The target was a histidine kinase from Flavobacteriaceae, and the sequence used may represent just one domain of it. The binder was an antibody Fv, with residues numbered sequentially along each chain.

Target sequence: MDKPSLIYINKLSNGDEAFFKRLINVINIEFPQEKELYYYNINTNKYDIAADSVHKLKHKISILSFETGYQIASQHEDNLRAGNNTLAEEFDRVLILITKFLISL

Starting heavy and light chains: VH: QVQLQQSGAEVMKPGASVKISCKGTGYIFTSDDIEWVKQRPGHGLERIGEIDPYYGETNYNEKFRGKATFTADKSSKTAYMQLSSLTSEDSAVYYCARENYRRPDGLYWGQGTSVTVSS VL: DVLMTQTPLSLPVSLGDQASISCRSSQSLANLLGDTYLEWYLQKPGQSPKLLIYKVSNRASGVPDRFSGSGSGTDFTLKISRVEAEDLGVYYCFQRLLSFFTFGGGTKLEIK

Predicted starting complex, target first:
Amino acid sequence: MDKPSLIYINKLSNGDEAFFKRLINVINIEFPQEKELYYYNINTNKYDIAADSVHKLKHKISILSFETGYQIASQHEDNLRAGNNTLAEEFDRVLILITKFLISL
Amino acid sequence: QVQLQQSGAEVMKPGASVKISCKGTGYIFTSDDIEWVKQRPGHGLERIGEIDPYYGETNYNEKFRGKATFTADKSSKTAYMQLSSLTSEDSAVYYCARENYRRPDGLYWGQGTSVTVSS
Amino acid sequence: DVLMTQTPLSLPVSLGDQASISCRSSQSLANLLGDTYLEWYLQKPGQSPKLLIYKVSNRASGVPDRFSGSGSGTDFTLKISRVEAEDLGVYYCFQRLLSFFTFGGGTKLEIK
């Protein structure tokens, strides 16, 4: 399993420090809120609402160059909209890896 | 309610090995790393290392490499630390601790396990 | 390794006094996102450490508002506005930036 990185963020910002800081700030503000909402809804079996959170979290996963995480999230979103949570444990691991990465920055 | 329950006190002879357990309840055991910490009187708190129970990956403080060995059993939700070739310097209270990576708000500690090595 | 230096090592107080404990790190504890992973723990005799403050200034659940944390970069402070008997014990600062956690040497808060 690959890991989150700043490869895409660095490429996208291309030396523009202000744009880099804006991308980082978006992640810092949105990821914790989206993660919290996801866990609330998955733990109360509100799969359609949880899928909306997974959809938003996929944008952060993509920005962090986490390809395996994105594939898991895409399938988990589809599964949740179909009423099943078979990838919930795997997606939990994706979020944990991102959380560990963000702490370490 | 999240709890880390550690095994009871051990009195050991020099040269022996001891295995300390740390059972996690009230959370998804594989979601968080388990940290191991040593406390001797007058030495404060000293990190031994950690284990990722999902992958079984370990990271040891170099001071404890070869002294401590970590394992984890997903089915029993229990992490283990084995201390080998015990000496009086290994007499301490040993803690396990975890972090909730869903809401990272510090470490959650077990109650500690006292190990006494008779010289 | 990140070195964590606490002062004082011992802090005798009377009940109701204000107490102040300093923690200094050998390098900045801020990550790229601007979060600073500096924590404070209280250990009472015969007990495990208990979290008081995380991310410099956030009180853990159930911690009274007489506890406050502050600081940035390499200099951090824990304050207790009115010391109560239940506050006595050893206070540790703790950094958990990157994979190697380190603790300060501890500050014993005790009655004069």
């Amino acid at each position: 399993m690959d890991k989150p990185s700043l490869i895409y963020i660095n490429k996208l910002s291309n030396g523009d420090e202000a744009f880099f800081k804006r991308l980082i700030n978006v992640i810092n503000i949105e990821f914790p809120q989206e993660k919290e909402l996801y866990y609330y809804n998955i733990n109360t079996n509100k799969y359609d609402i949880a899928a909306d959170s997974v959809h938003k979290l996929k944008h952060k996963i993509s920005i962090l160059s986490f390809e395996t995480g994105y594939q898991i999230a895409s399938q988990h979103e589809d599964n949740l909209r179909a009423g099943n949570n078979t990838l919930a444990e795997e997606f939990d691991r994706v979020l944990i890896l991102i959380t560990k990465f963000l702490i370490s920055l | 309610q999240v709890q880390l329950q550690q095994s009871g006190a051990e009195v050991m002879k020099p040269g022996a090995s001891v295995k300390i357990s740390c059972k996690g309840t009230g959370y998804i055991f594989t979601s968080d790393d388990i940290e191991w910490v040593k406390q001797r009187p007058g030495h404060g708190l000293e990190r031994i290392g950690e284990i990722d129970p999902y992958y079984g990956e370990t990271n040891y403080n170099e001071k404890f490499r070869g002294k401590a060995t970590f394992t984890a059993d997903k089915s029993s939700k229990t992490a283990y630390m084995q201390l080998s070739s015990l000496t009086s310097e290994d007499s301490a209270v040993y803690y396990c601790a975890r972090e909730n990576y869903r809401r990272p708000d510090g470490l959650y500690w077990g109650q500690g396990t006292s190990v006494t090595v008779s010289s | 390794d990140v070195l964590m230096t606490q002062t004082p090592l011992s802090l005798p107080v009377s009940l109701g006094d204000q107490a102040s404990i300093s923690c200094r790190s050998s390098q900045s504890l801020a990550n790229l996102l601007g979060d600073t992973y500096l924590e404070w723990y209280l250990q009472k005799p015969g007990q495990s450490p208990k979290l008081l403050i995380y991310k410099v200034s956030n009180r853990a659940s159930g911690v009274p508002d007489r506890f406050s944390g502050s600081g940035s970069g390499t200099d951090f402070t824990l304050k207790i506005s009115r010391v109560e008997a239940e506050d006595l014990g050893v206070y540790y600062c703790f950094q958990r930036l990157l994979s190697f956690f380190t603790f300060g040497g501890g500050t014993k808060l005790e009655i004069k």

The site was mostly helical. At the start, the heavy chain met a charged patch formed by the target's Asp92, Arg93 and Lys100, and reached across Ile96, Thr99 and Ile103. The light chain covered the target's C-terminal end, Leu102 to Leu105, along with Ile24 and Asn28. All structures here were modeled, and every verdict on binding is a prediction drawn from those models, not a measurement.

## Variant 1

Heavy D33I/Y101H with light L97Q was predicted to destabilize the complex. No reliable pose emerged, so the explanation rests on the old contacts. Heavy Asp33 had formed a salt bridge with target Lys100, which isoleucine cannot do. Heavy Tyr101 had lain against target Ile96, Thr99, Lys100 and Ile103, a surface that the smaller, more polar histidine may cover poorly. Light Leu97 had only grazed the target. The starting Fv remained the working design.

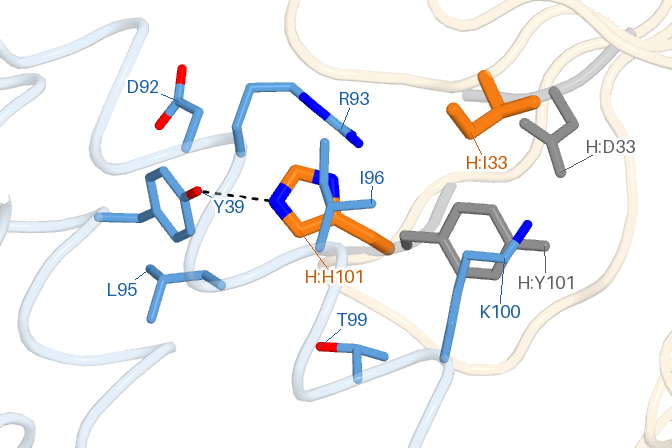
Heavy Y101H/D33I near target Ile96, Thr99 and Lys100, with old side chains in gray, new ones in orange and target residues in blue. The close-ups each come from a single predicted structure, whose polar contacts are dashed; the text counts only contacts that most of the models share.

## Variant 2

Heavy D33E with light L32V scored below the working design, and its placement was uncertain. Glutamate kept the charge that paired with target Lys100, but its extra length may have spoiled the geometry. Light Leu32 had rested on target Leu105 and shared a backbone hydrogen bond with it, and the shorter, branched valine might fit less well. Either mutation could have been responsible.

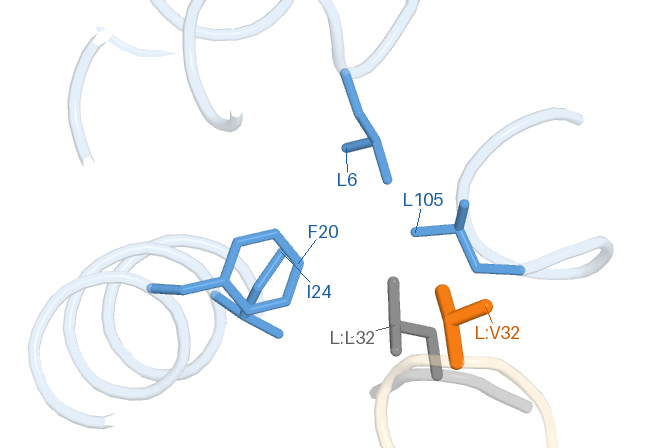
Light L32V, laid onto the earlier design's pose, with target Phe20, Ile24 and Leu105.

## Variant 3

Heavy R102E/P104T with light Y37R came out behind in the prediction. The model could not settle on a binding mode. Heavy Arg102 had paired with target Asp92, leaned on Tyr39 and hydrogen-bonded to Lys35 through its backbone, so glutamate would face a like charge. Heavy Pro104 and light Tyr37 had both contacted target Ile103, which probably offers little to polar replacements.

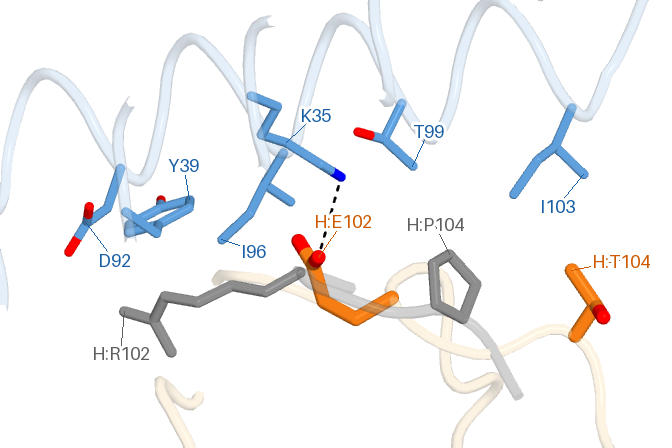
Heavy R102E/P104T with target Tyr39, Asp92 and Ile103.

## Variant 4

Heavy D33R/P104I with light N31R was computed to be unfavorable, again without a dependable pose. Arginine at heavy 33 would put a positive charge beside target Lys100. Light Asn31 had hydrogen-bonded to the backbone of target Leu102 and Ile103, a close fit that a long arginine is unlikely to reproduce. Isoleucine at heavy 104 could not be judged separately.

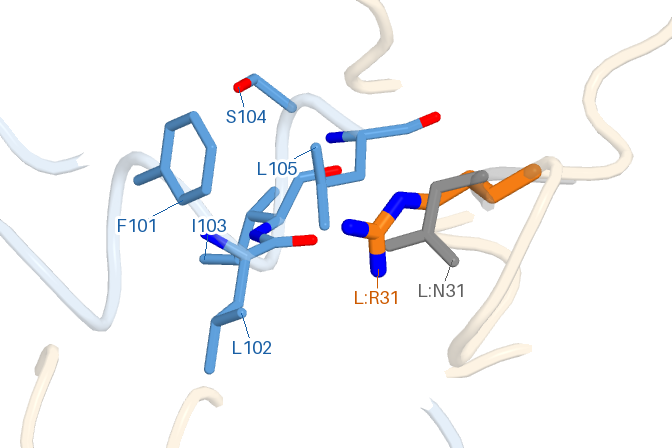
Light N31R, laid onto the earlier design's pose, with target Leu102, Ile103 and Leu105.

## Variant 5

The prediction put heavy D52G/Y101K behind the working design. Heavy Asp52 had formed salt bridges with target Arg93 and Lys100, and glycine removed that side chain entirely. Lysine at heavy 101 replaced a flat ring with a flexible, charged chain next to target Lys100. Both losses are plausible causes, though the new pose was too uncertain to show them.

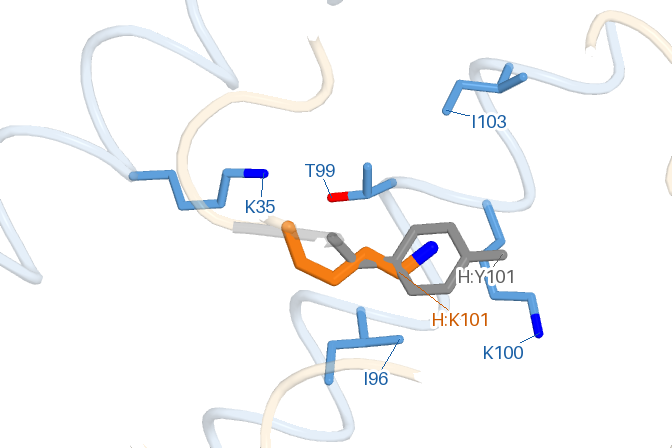
Heavy Y101K with target Ile96, Thr99, Lys100 and Ile103.

## Variant 6

Heavy Y101R with light D35E was predicted to destabilize the complex, and yielded no trustworthy pose. Light Asp35 had made only marginal contact with target Asn28. Suspicion therefore falls more on the loss of heavy Tyr101, since arginine would bring a charge onto the largely nonpolar surface around target Ile96 and Ile103.

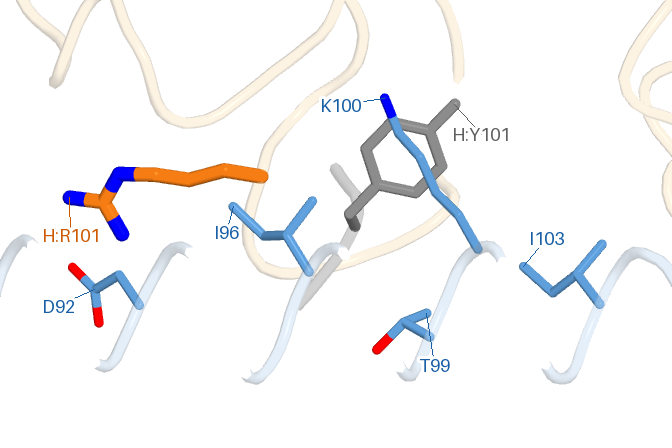
Heavy Y101R with target Ile96, Lys100 and Ile103.

## Variant 7

Light L32S/L33A scored below the working design and could not be placed with confidence. Light Leu32 had covered target Leu105, while light Leu33 had nestled against target Ile24, Asn28 and Leu102. Shrinking both probably left this hydrophobic patch underfilled.

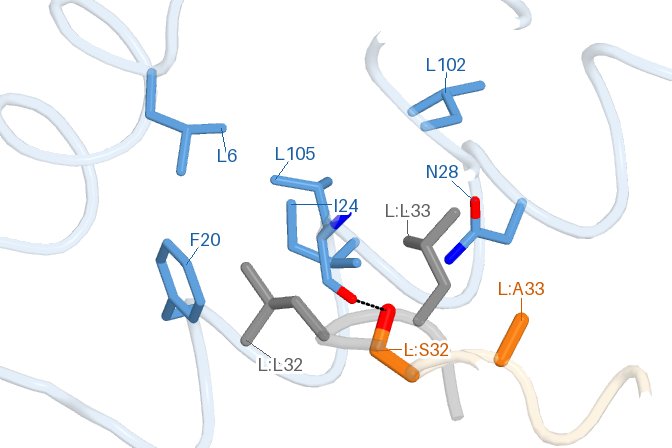
Light L33A/L32S with target Ile24, Asn28, Leu102 and Leu105.

## Variant 8

Heavy S31T with light R96K scored about level with the working design. Heavy Ser31 had skimmed target Asp92, Arg93 and Ile96, whereas threonine, with its added methyl group, packed against Ile96. Light 96 only brushed target Ile103 as either arginine or lysine. These conservative mutations were not kept.

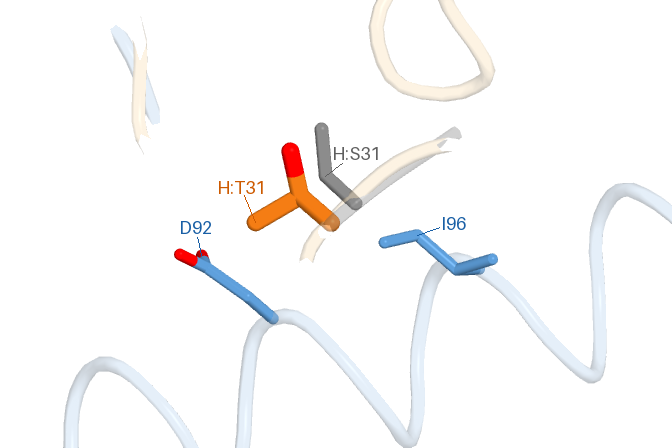
Heavy S31T with target Asp92 and Ile96.

## Variant 9

Heavy Y55D was predicted to stabilize the complex. The tyrosine had simply rested against target Arg93, and the aspartate formed a salt bridge with it. As the only mutation, it can take the credit, most likely because it added complementary charge beside heavy Asp52. This variant became the working design.

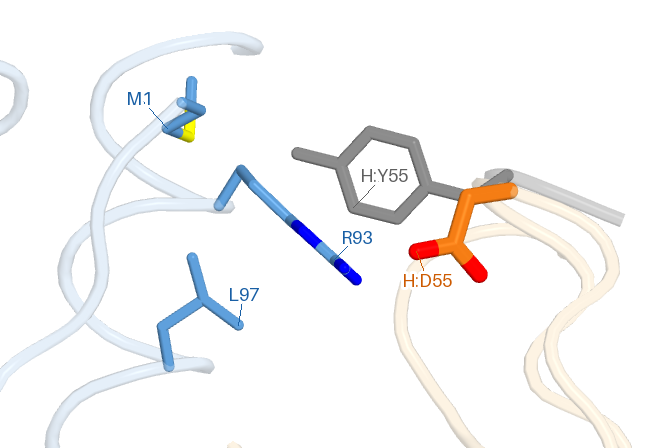
Heavy Y55D with target Arg93 and Leu97.

## Variant 10

Heavy P104V with light L98G came out ahead in the prediction. In the working design, heavy Pro104 had touched target Thr99 and Ile103, and valine kept only the nonpolar contact with Ile103. Light Leu98 had lain against target Ser104, which glycine scarcely reached. The reduced contacts do not explain the gain, although both mutations could alter loop flexibility. Both were carried forward.

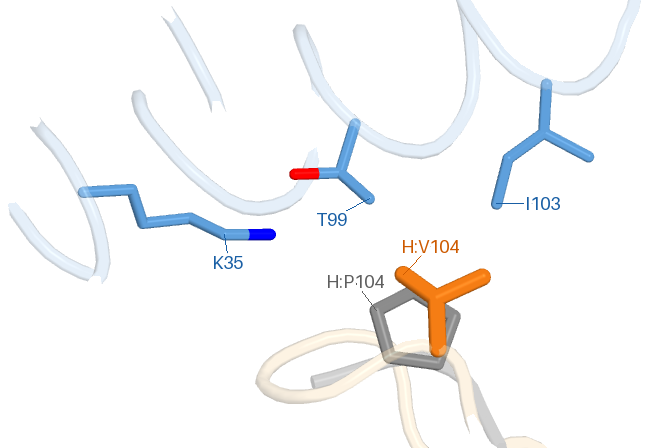
Heavy P104V with target Thr99 and Ile103.

## Variant 11

Light L32F/D35N was computed to be favorable. Light Leu32 by now contacted target Phe20 as well as Leu105, and phenylalanine kept that packing and the backbone hydrogen bond to Leu105. Light Asp35 had come to hydrogen-bond with target Asn28, and asparagine did the same. With the partners unchanged, a fuller hydrophobic fit or the removal of a charge might explain the result. The pair joined the working design.

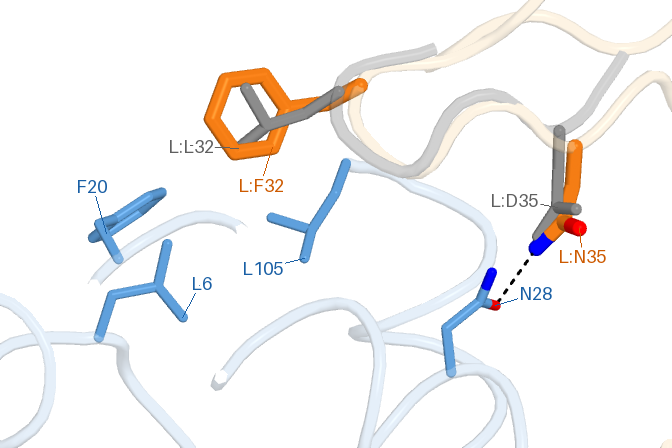
Light L32F/D35N with target Phe20, Asn28 and Leu105.

## Variant 12

Heavy Y101W/R103T scored below the working design. Tryptophan kept the backbone hydrogen bond to target Lys35 and the packing on Ile96, Lys100 and Ile103, but lost Thr99, so a larger ring did not give broader coverage. Heavy Arg103 had formed a salt bridge with target Glu36, whereas threonine made no lasting contact. Either loss could have mattered, and both mutations were dropped.

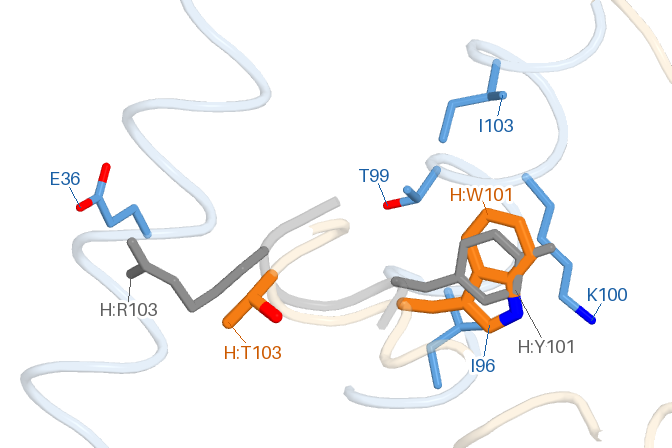
Heavy Y101W/R103T with target Glu36, Ile96, Thr99 and Ile103.

## Variant 13

Heavy Y101F with light F100S/F101R was predicted to stabilize the complex. Phenylalanine at heavy 101 preserved the tyrosine's packing and its backbone bond to target Lys35, suggesting that the hydroxyl was dispensable. Neither light position engaged the target consistently before or after. The contacts thus leave the gain unexplained, and all three mutations were adopted together.

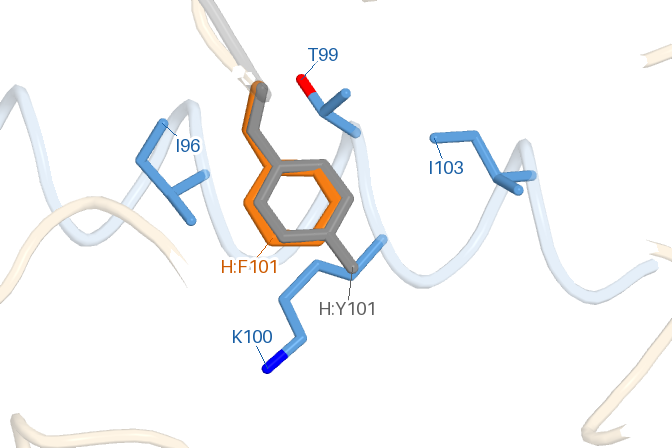
Heavy Y101F with target Ile96, Thr99, Lys100 and Ile103.

## Variant 14

Light L97S made essentially no difference to the prediction. Neither leucine nor serine held a stable contact with the target, consistent with a tolerant position outside the interface. The working design kept leucine.

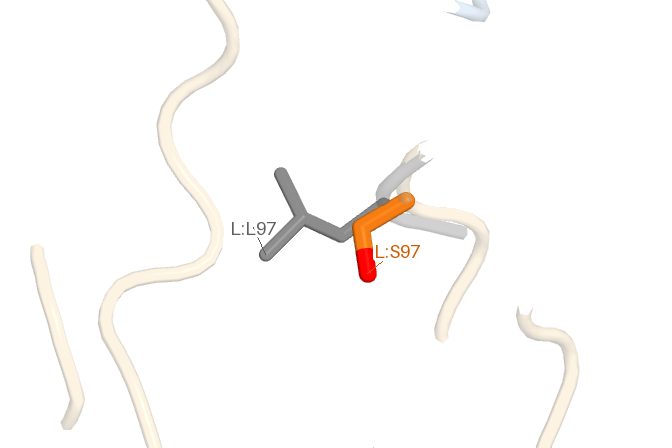
Light L97S, with no target residue close enough to be drawn.

## Variant 15

Heavy N100P with light F32L/L97S scored above the working design. The restored light Leu32 made the same contacts with target Phe20 and Leu105 as phenylalanine, so an aromatic ring was not required there. Heavy 100 and light 97 had no persistent target contact in either form. Proline may have stiffened the loop carrying heavy Phe101 and Arg102, but it was never tested alone, and the contacts offer no explanation. All three mutations were retained.

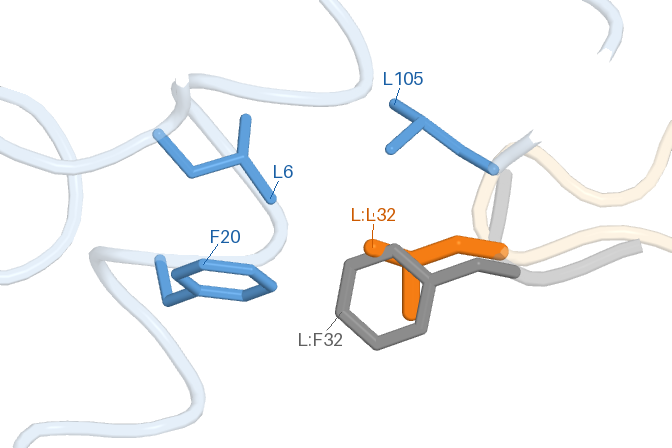
Light F32L with target Leu6, Phe20 and Leu105.

## Variant 16

Heavy I28T/F101Y was computed to be roughly neutral. Heavy 28 stayed clear of regular contact with the target, and tyrosine at heavy 101 reproduced the phenylalanine's interactions. The two rings appeared interchangeable, which argues against crediting Y101F alone for the gain in variant 13. The working design was unchanged.

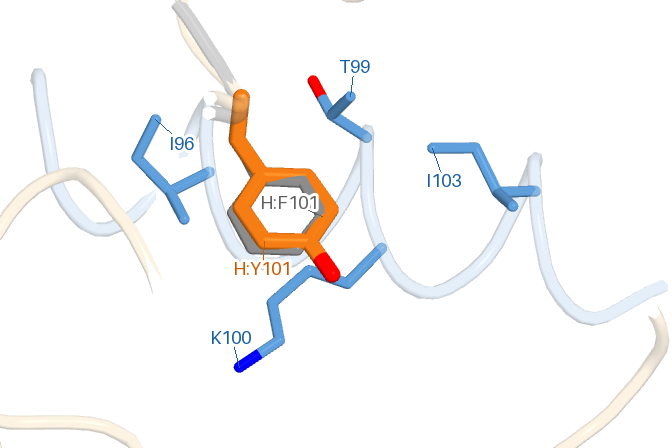
Heavy F101Y with target Ile96, Thr99, Lys100 and Ile103.

## The design and its site

The best design was variant 15, which scored far above the start and had a confidently predicted interface. It carried heavy Y55D/N100P/Y101F/P104V and light D35N/L97S/L98G/F100S/F101R.

Final heavy and light chains: VH: QVQLQQSGAEVMKPGASVKISCKGTGYIFTSDDIEWVKQRPGHGLERIGEIDPYDGETNYNEKFRGKATFTADKSSKTAYMQLSSLTSEDSAVYYCAREPFRRVDGLYWGQGTSVTVSS VL: DVLMTQTPLSLPVSLGDQASISCRSSQSLANLLGNTYLEWYLQKPGQSPKLLIYKVSNRASGVPDRFSGSGSGTDFTLKISRVEAEDLGVYYCFQRSGSSRTFGGGTKLEIK

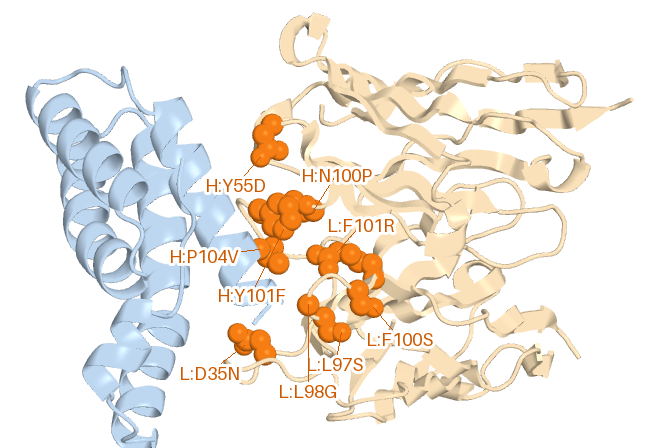
The whole final complex, with the target in pale blue, the binder in pale orange and side chains that differ from the start as orange spheres.

The predictions favored acidic residues facing target Arg93 and Lys100, supplied by aspartates at heavy 33, 52 and 55. The last of these was the only gain traced to a single mutation. In the final model, heavy Glu57 also paired with target Lys3, and heavy Arg102 answered the negative charge of target Asp92.

Across target Ile96, Thr99, Lys100 and Ile103, the favored designs placed phenylalanine or tyrosine at heavy 101, with heavy Val104 and light Tyr37 also covering Ile103. The patch of target Phe20, Ile24, Leu102 and Leu105 was matched by large hydrophobic side chains, leucine or phenylalanine at light 32 and leucine at light 33. Short polar residues flanked them, with light Asn31 bonding to the target's C-terminal backbone and light Asn35 to target Asn28.

The predictions argued against replacing heavy Asp33 or Asp52, reversing the charge at heavy 102, or removing heavy Arg103. They also disfavored histidine, lysine, arginine or tryptophan at heavy 101, arginine at light 31 or 37, and smaller residues at light 32 and 33. Each of these was tried only alongside other mutations, so the individual penalties remain inferences.